Q: The target is an MJ0042-type zinc finger domain-containing protein from Sphaerotilaceae, or possibly one domain of it: MDVADGIRKRGFRKWYERELIQSHGHLVLTFLCAVGLFATFEVHSGSAPWSAQIADLGAVVLLSAVGVWSLRRYLYLLSHAEAIANQAVCPQCETYGRFGLVEDDPRRQQLKVRCRKCEHEWPIYD

The starting design is a 65-residue minibinder: NIALELLAFTEEYAQGLLNIPKLKKEEAEDEEDEEDEEEMVEMAEGIVAFTQQVAPLVKAFIAHR

Predicted complex (target, then binder):
């Protein structure tokens, strides 16, 4: 769900919470990939049959690729959510996270929002 | 065994990730908030379920080798 759509439908706080759970889901996947990698290294034997050695190599390659992708995804989602959250304070009344979307300008990578308390408008840069 | 220890940690972490949305759902003040928190609980439950499906596969892999 993009930022503008999330803020429009659910508000900023719900969007932020959803992004955090999704990002930590990727972290769990990273952990599971690490489990698989350790398990493969712990059971690997150079004297094992050729087919087992190829399976171990395939597992290492696949789990490494998935784990790296998942970790990058986690860091991106977390960093992106924090970047938006740092701008989520109304400059007039200092209310955090209580605003609605007024305008979405994807060309300028900014969202114009209005505070629900004092109705001041300011830009959030995405 | 390092893999088994990390697997146990991962299972506990996923369960902890589920507990936060469950508490927020129980504290929801209206039906709209409850529906939103229910969706978060469902996402976290999926993460826990996936971890629980993977755990016996890891244990079987280590036991057969």
């Amino acid at each position: 769900m993009d930022v503008a759509d999330g803020i429009r439908k659910r508000g900023f706080r719900k969007w932020y919470e959803r992004e955090l759970i999704q990002s930590h889901g990727h972290l769990v996947l990273t952990f599971l990939c690490a489990v698989g990698l350790f398990a493969t290294f712990e059971v690997h034997s150079g004297s094992a049959p050729w087919s087992a050695q190829i399976a171990d190599l395939g597992a290492v390659v696949l789990l490494s690729a998935v784990g790296v992708w998942s970790l990058r995804r986690y860091l991106y989602l977390l960093s992106h959510a924090e970047a938006i959250a740092n701008q989520a304070v109304c400059p007039q009344c200092e209310t955090y996270g209580r605003f609605g979307l007024v305008e979405d300008d994807p060309r300028r990578q900014q969202l114009k929002v209005r505070c629900r308390k004092c109705e001041h408008e300011w830009p959030i840069y995405d | 065994n390092i893999a088994l220890e990390l697997l146990a940690f991962t299972e506990e972490y996923a369960q902890g990730l589920l507990n936060i949305p469950k508490l927020k759902k129980e504290e929801a003040e209206d039906e709209e908030d409850e529906e939103d928190e229910e969706e978060m609980v469902e996402m976290a439950e999926g993460i826990v379920a996936f971890t629980q499906q993977v755990a016996p596969l890891v244990k079987a892999f280590i036991a057969h080798r």

Where do they meet?

A: The binder lays two helices along a helical site. The target offers a charged patch at Arg10, Lys14, Glu17 and Arg18, then a largely hydrophobic stretch from Ile21 to Val43, with Glu42 and Asp56 at the far end. All structures and outcomes here are computed predictions, not measurements. Each trial is compared with the parent, the best design so far.

Q: Would the M43L variant outcompete the parent for the target?

A: Plausibly not; they are predicted to be evenly matched, so the parent stays. Met43, in the binder's second helix, rests against target Arg18, Ile21 and Gln22. Leucine loses Arg18 but keeps the others, suggesting that a hydrophobic side chain of similar size can do the same job.

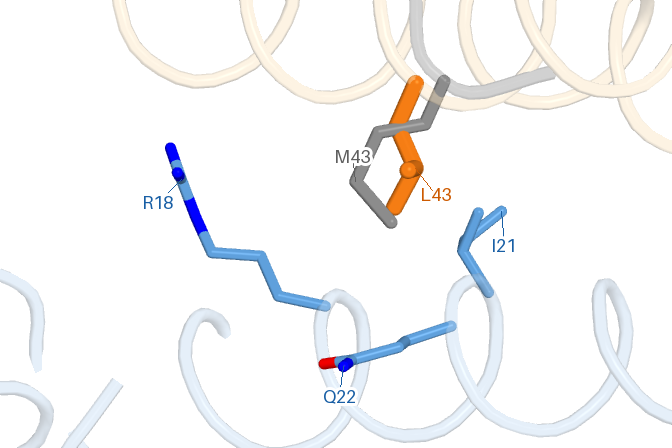
M43L beside target Arg18, Ile21 and Gln22, with the old side chain gray, the new one orange and target residues blue. The close-ups each come from a single predicted structure, whose polar contacts are dashed; a bond that most other predictions lack is treated as absent in the text.

Q: Does F61V weaken or strengthen binding?

A: It greatly weakens predicted binding and is dropped. Phe61, late in the binder's second helix, covers target Ala39, Thr40 and Val43. The variant cannot be placed reliably, so its contacts are unknown, but valine may be too small to span this patch.

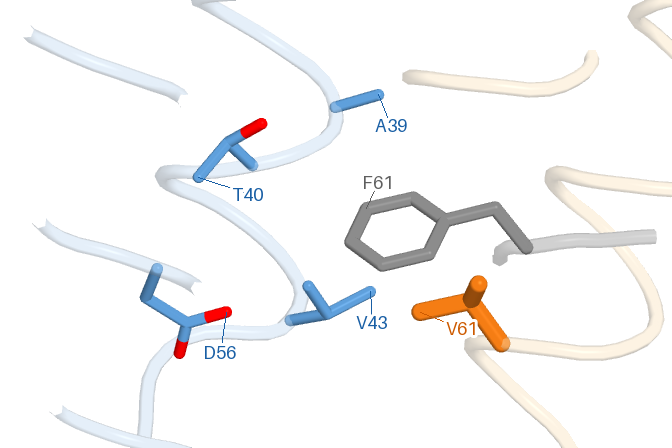
F61V with target Ala39, Thr40, Val43 and Asp56.

Q: Does F61K disrupt the binder's association with the target?

A: Yes, modelled association is severely disrupted, and the binder keeps Phe61. Again no dependable complex emerges. Lysine has length, but its flexible, charged side chain is probably a poor substitute for a ring against target Ala39 and Val43.

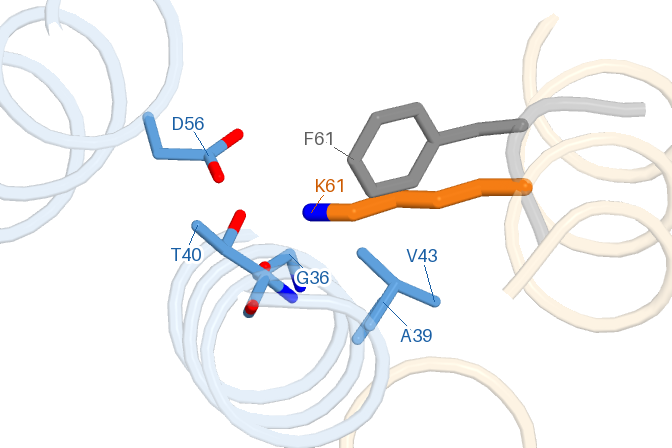
F61K laid onto the parent's pose, with target Ala39, Thr40, Val43 and Asp56.

Q: What's I2P+E34K likely to do to binding?

A: It is predicted to enhance it greatly, and this variant becomes the parent. At the start of the binder's first helix, Ile2 contacts target Phe38 and makes a backbone hydrogen bond to target Glu42, whereas Pro2 only grazes Phe38. Binder position 34, in the second helix, has no lasting target contact before or after. The contacts don't explain the gain, and this trial cannot credit either change alone.

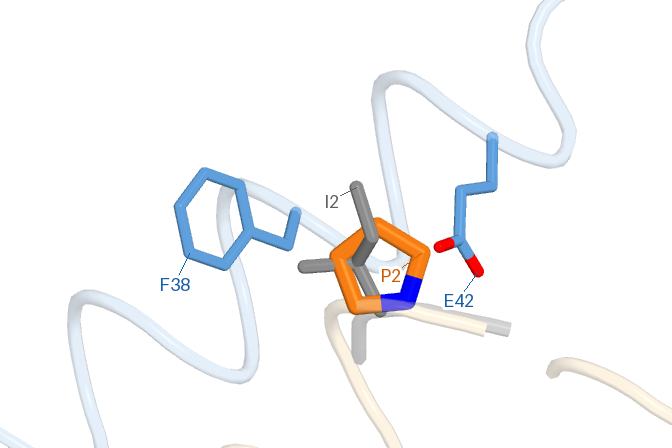
I2P with target Phe38 and Glu42.

Q: Would the Y13Q variant outcompete this parent?

A: No, it is predicted to lose by a wide margin and is set aside. Tyr13, in the binder's first helix, lies across target His24, Leu27, Val28 and Phe31. With glutamine, the binder's placement is uncertain. A smaller, polar amide presumably cannot replace the broad ring on this mostly nonpolar surface.

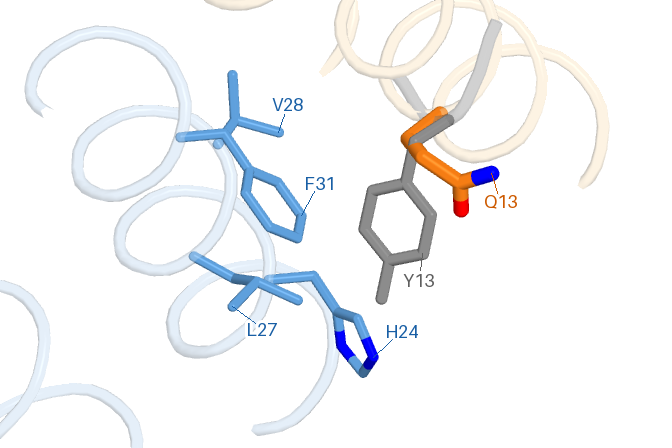
Y13Q with target His24, Leu27, Val28 and Phe31.

Q: Does N1P weaken or strengthen binding?

A: It strengthens predicted binding and is carried forward. Asn1, in the loop at the binder's tip, hydrogen bonds to target Glu42, which proline merely brushes. The contacts don't account for the improvement, though proline's rigid ring might steady the entry into the helix.

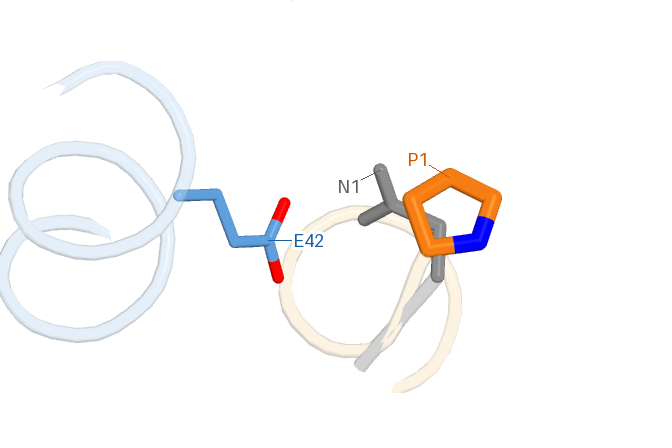
N1P with target Glu42.

Q: Does T10A disrupt association with the target?

A: Yes, computed association is badly disrupted, so Thr10 stays. This residue in the binder's first helix touches target Phe31 and Leu32, while alanine reaches only Phe31. Nearby, binder Leu6 trades target Ala34 and Val35 for Phe31, and binder Leu7 also loses Val35. Threonine's extra bulk seems to keep this stretch of helix seated.

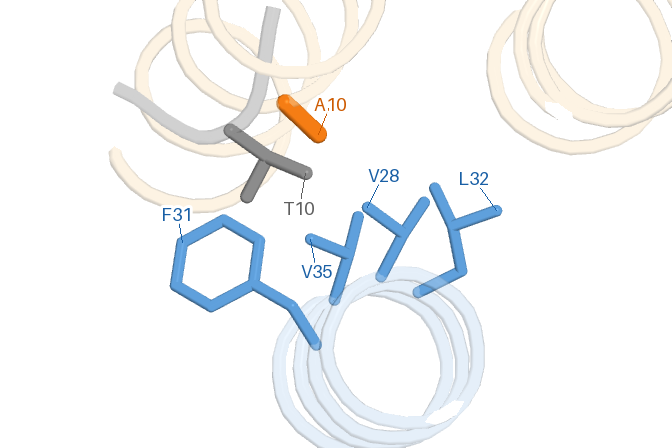
T10A with target Val28, Phe31, Leu32 and Val35.

Q: What's M43V likely to do to binding?

A: It is expected to diminish it and is not kept. Where binder Met43 reaches target Arg18, Ile21 and Gln22, valine only skims Ile21, and binder Met40 loses target Glu17 too. Since leucine is tolerated, the likely trouble is valine's shorter reach, or its branching next to the backbone, which suits helices less well.

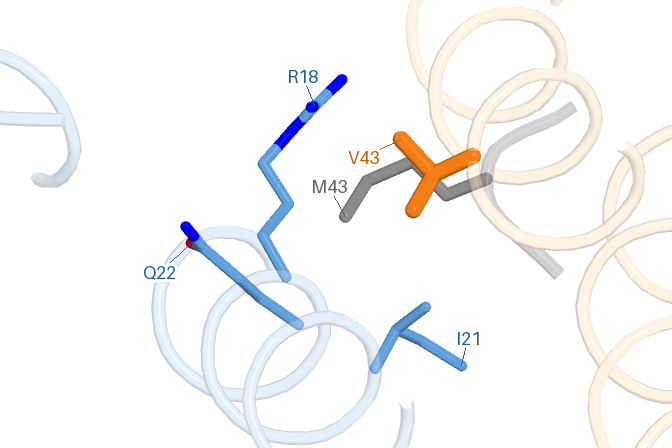
M43V with target Arg18, Ile21 and Gln22.

Q: Would F61V, made on the current parent, outcompete it?

A: No, it is predicted to lose, and Phe61 remains. This time the complex can be interpreted: binder Val61 holds on to target Val43 but gives up Ala39 and Thr40. That supports the idea that this patch needs a broad side chain.

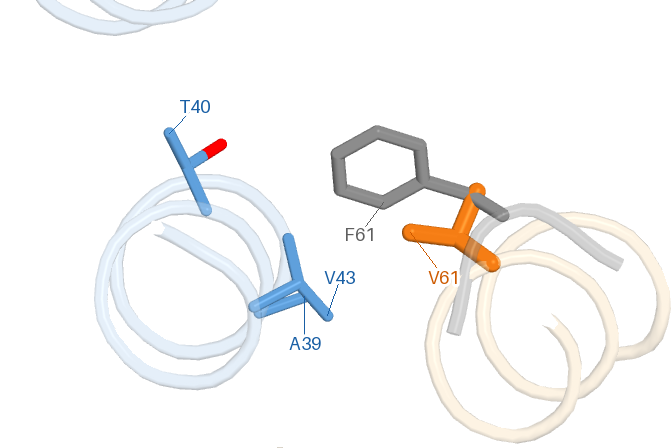
F61V with target Ala39, Thr40 and Val43.

Q: Does A3L weaken or strengthen binding?

A: It sharply weakens modelled binding and is discarded. Ala3, in the binder's first helix, nestles against target Phe38 and Ala39, with its backbone hydrogen bonded to target Glu42. The leucine variant has no trustworthy placement. The helices may approach too closely here to admit a larger side chain, even a hydrophobic one.

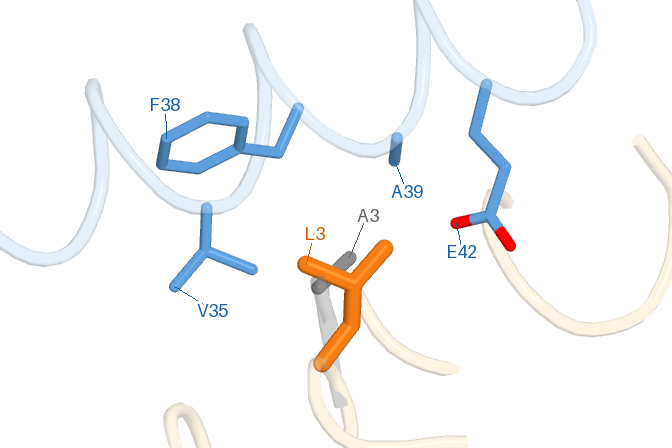
A3L with target Val35, Phe38, Ala39 and Glu42.

Q: Does D36F disrupt association with the target?

A: No, association is predicted to improve, and the change joins the parent. Asp36, in the binder's second helix, touches only target Lys14, while phenylalanine spreads across Arg10, Lys14 and Glu17. Those residues have hydrocarbon stems beneath their charged tips, which may give the ring a surface to lie on. The gain comes even though binder Glu39 loses its salt bridge to target Arg18 and binder Met43 loses target Gln22.

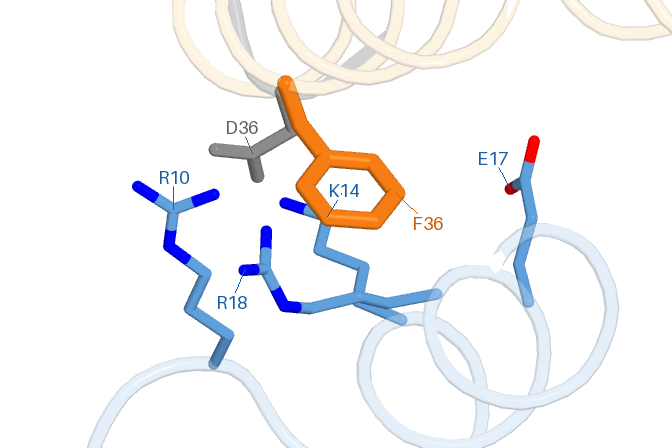
D36F with target Arg10, Lys14, Glu17 and Arg18.

Q: What's A3K+D33E likely to do to binding?

A: It is predicted to diminish it greatly, so neither change is kept. Binder Lys3 still contacts target Phe38 and Ala39, but meets Glu42 through packing and a salt bridge instead of the backbone hydrogen bond. In the binder's second helix, Asp33 forms a salt bridge with target Lys14, which Glu33 hardly reaches. Binder Tyr13 also loses target Phe31, and target Glu17 loses binder Phe36 and Met40 while gaining packing from Lys24. Crowding at position 3 would fit the leucine result, but either change could be responsible.

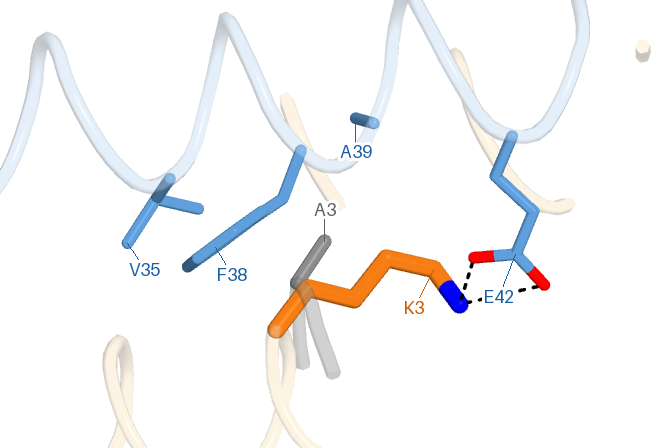
A3K with target Val35, Phe38, Ala39 and Glu42.

Q: Would the T51W variant outcompete the parent?

A: Plausibly not; the predictions put them about level, and the parent stands. Thr51, in the binder's second helix, sits against target Leu32. Tryptophan makes only glancing contact there, so its large ring apparently adds little to the interface.

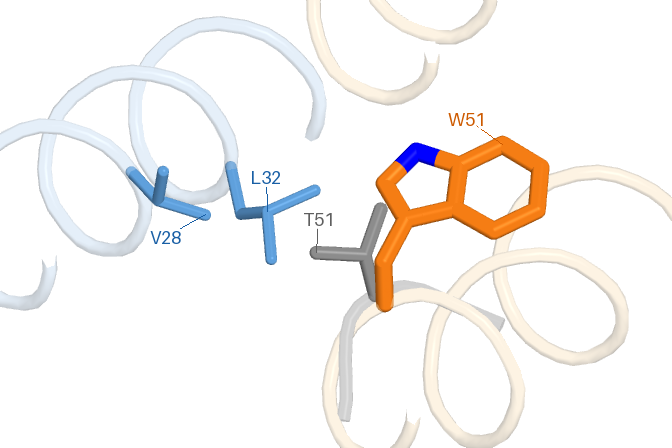
T51W with target Val28 and Leu32.

Q: Does P2I weaken or strengthen binding?

A: Neither; predicted binding is steady, and Pro2 stays. In this parent, binder Pro2 leans on target Glu42. Restoring isoleucine brings back the contact with target Phe38 and the backbone hydrogen bond to Glu42, and binder Lys24 gains packing against target Glu17. Proline thus looks dispensable here. The earlier gain may owe something to E34K, or binder Pro1 may now fill the role of Pro2.

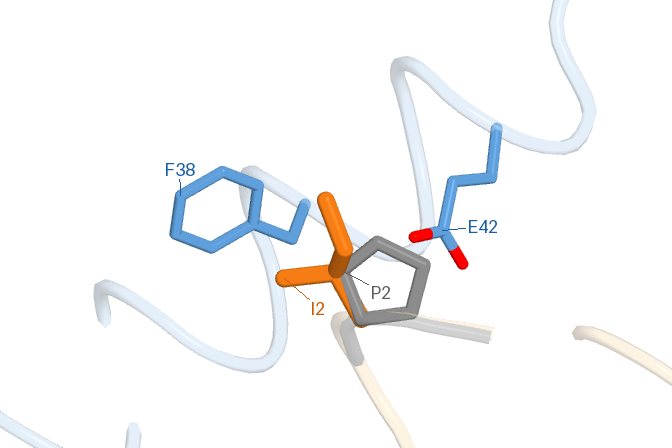
P2I with target Phe38 and Glu42.

Q: Does M40D+R65Y disrupt association with the target?

A: Yes, modelled association is heavily disrupted, and both changes are dropped. Met40, in the binder's second helix, fits against target Glu17, Arg18 and Ile21. Aspartate keeps Ile21 and forms a salt bridge with Arg18, but puts negative charge near Glu17. At the binder's tail, tyrosine keeps Arg65's contact with target Val43 but forfeits its salt bridge to target Asp56. Elsewhere, binder Glu39 regains target Arg18, and packing against target Glu17 passes from binder Phe36 to Lys24. Repulsion, reduced hydrophobic contact and the lost salt bridge could each contribute, but their effects cannot be separated.

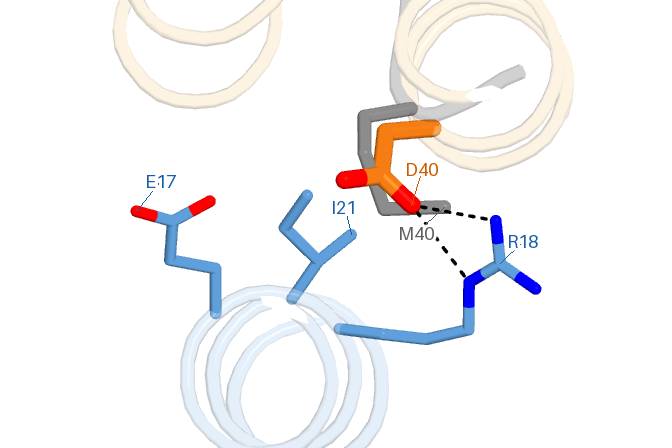
M40D with target Glu17, Arg18 and Ile21.

Q: What's L6W likely to do to binding?

A: Likely nothing, by the prediction, so the parent is unchanged. Leu6, in the binder's first helix, meets target Ala34, Val35 and Phe38, while tryptophan meets only Phe38. Contact between the aromatic rings may offset what is lost.

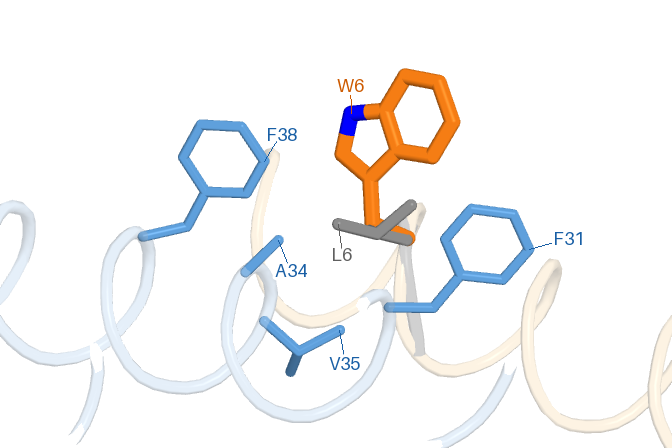
L6W with target Phe31, Ala34, Val35 and Phe38.

Q: Which design comes out best overall?

A: The one carrying N1P+I2P+E34K+D36F, which has a confidently modelled interface and is predicted to bind far better than the start. Its sequence is: PPALELLAFTEEYAQGLLNIPKLKKEEAEDEEDKEFEEEMVEMAEGIVAFTQQVAPLVKAFIAHR

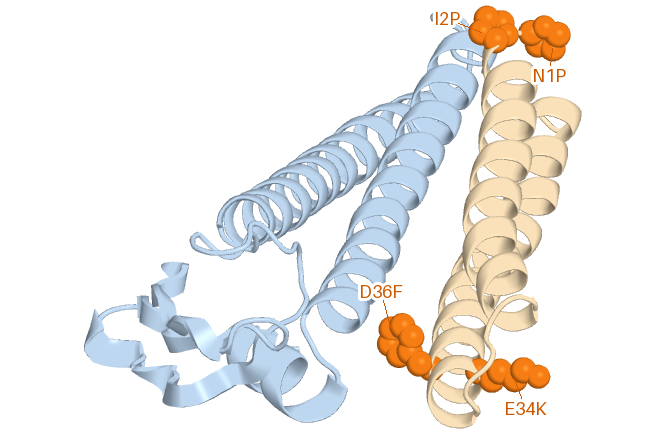
The final complex, with the target pale blue, the binder pale orange and side chains that differ from the start as orange spheres.

Q: What does this target want from a binder?

A: The predictions favor two helices fitted closely to its hydrophobic stretch. On the binder, that means broad rings at Tyr13 and Phe61, a small residue at Ala3, threonine over alanine at position 10, and the reach of methionine or leucine at 43. At the target's charged patch, they favor phenylalanine over aspartate at binder position 36. They also favor proline at binder position 1 and the I2P+E34K pair, for reasons the contacts leave unclear.

The binder tolerates isoleucine at 2 and tryptophan at 6 or 51, with no predicted gain. The predictions argue against shrinking positions 10, 43 or 61, replacing the rings at 13 or 61 with polar side chains, and enlarging position 3. They also support keeping binder Met40 and Arg65, although these are only changed together. Throughout, they favor a side chain that fits its patch, and a new salt bridge is no guarantee of a better design.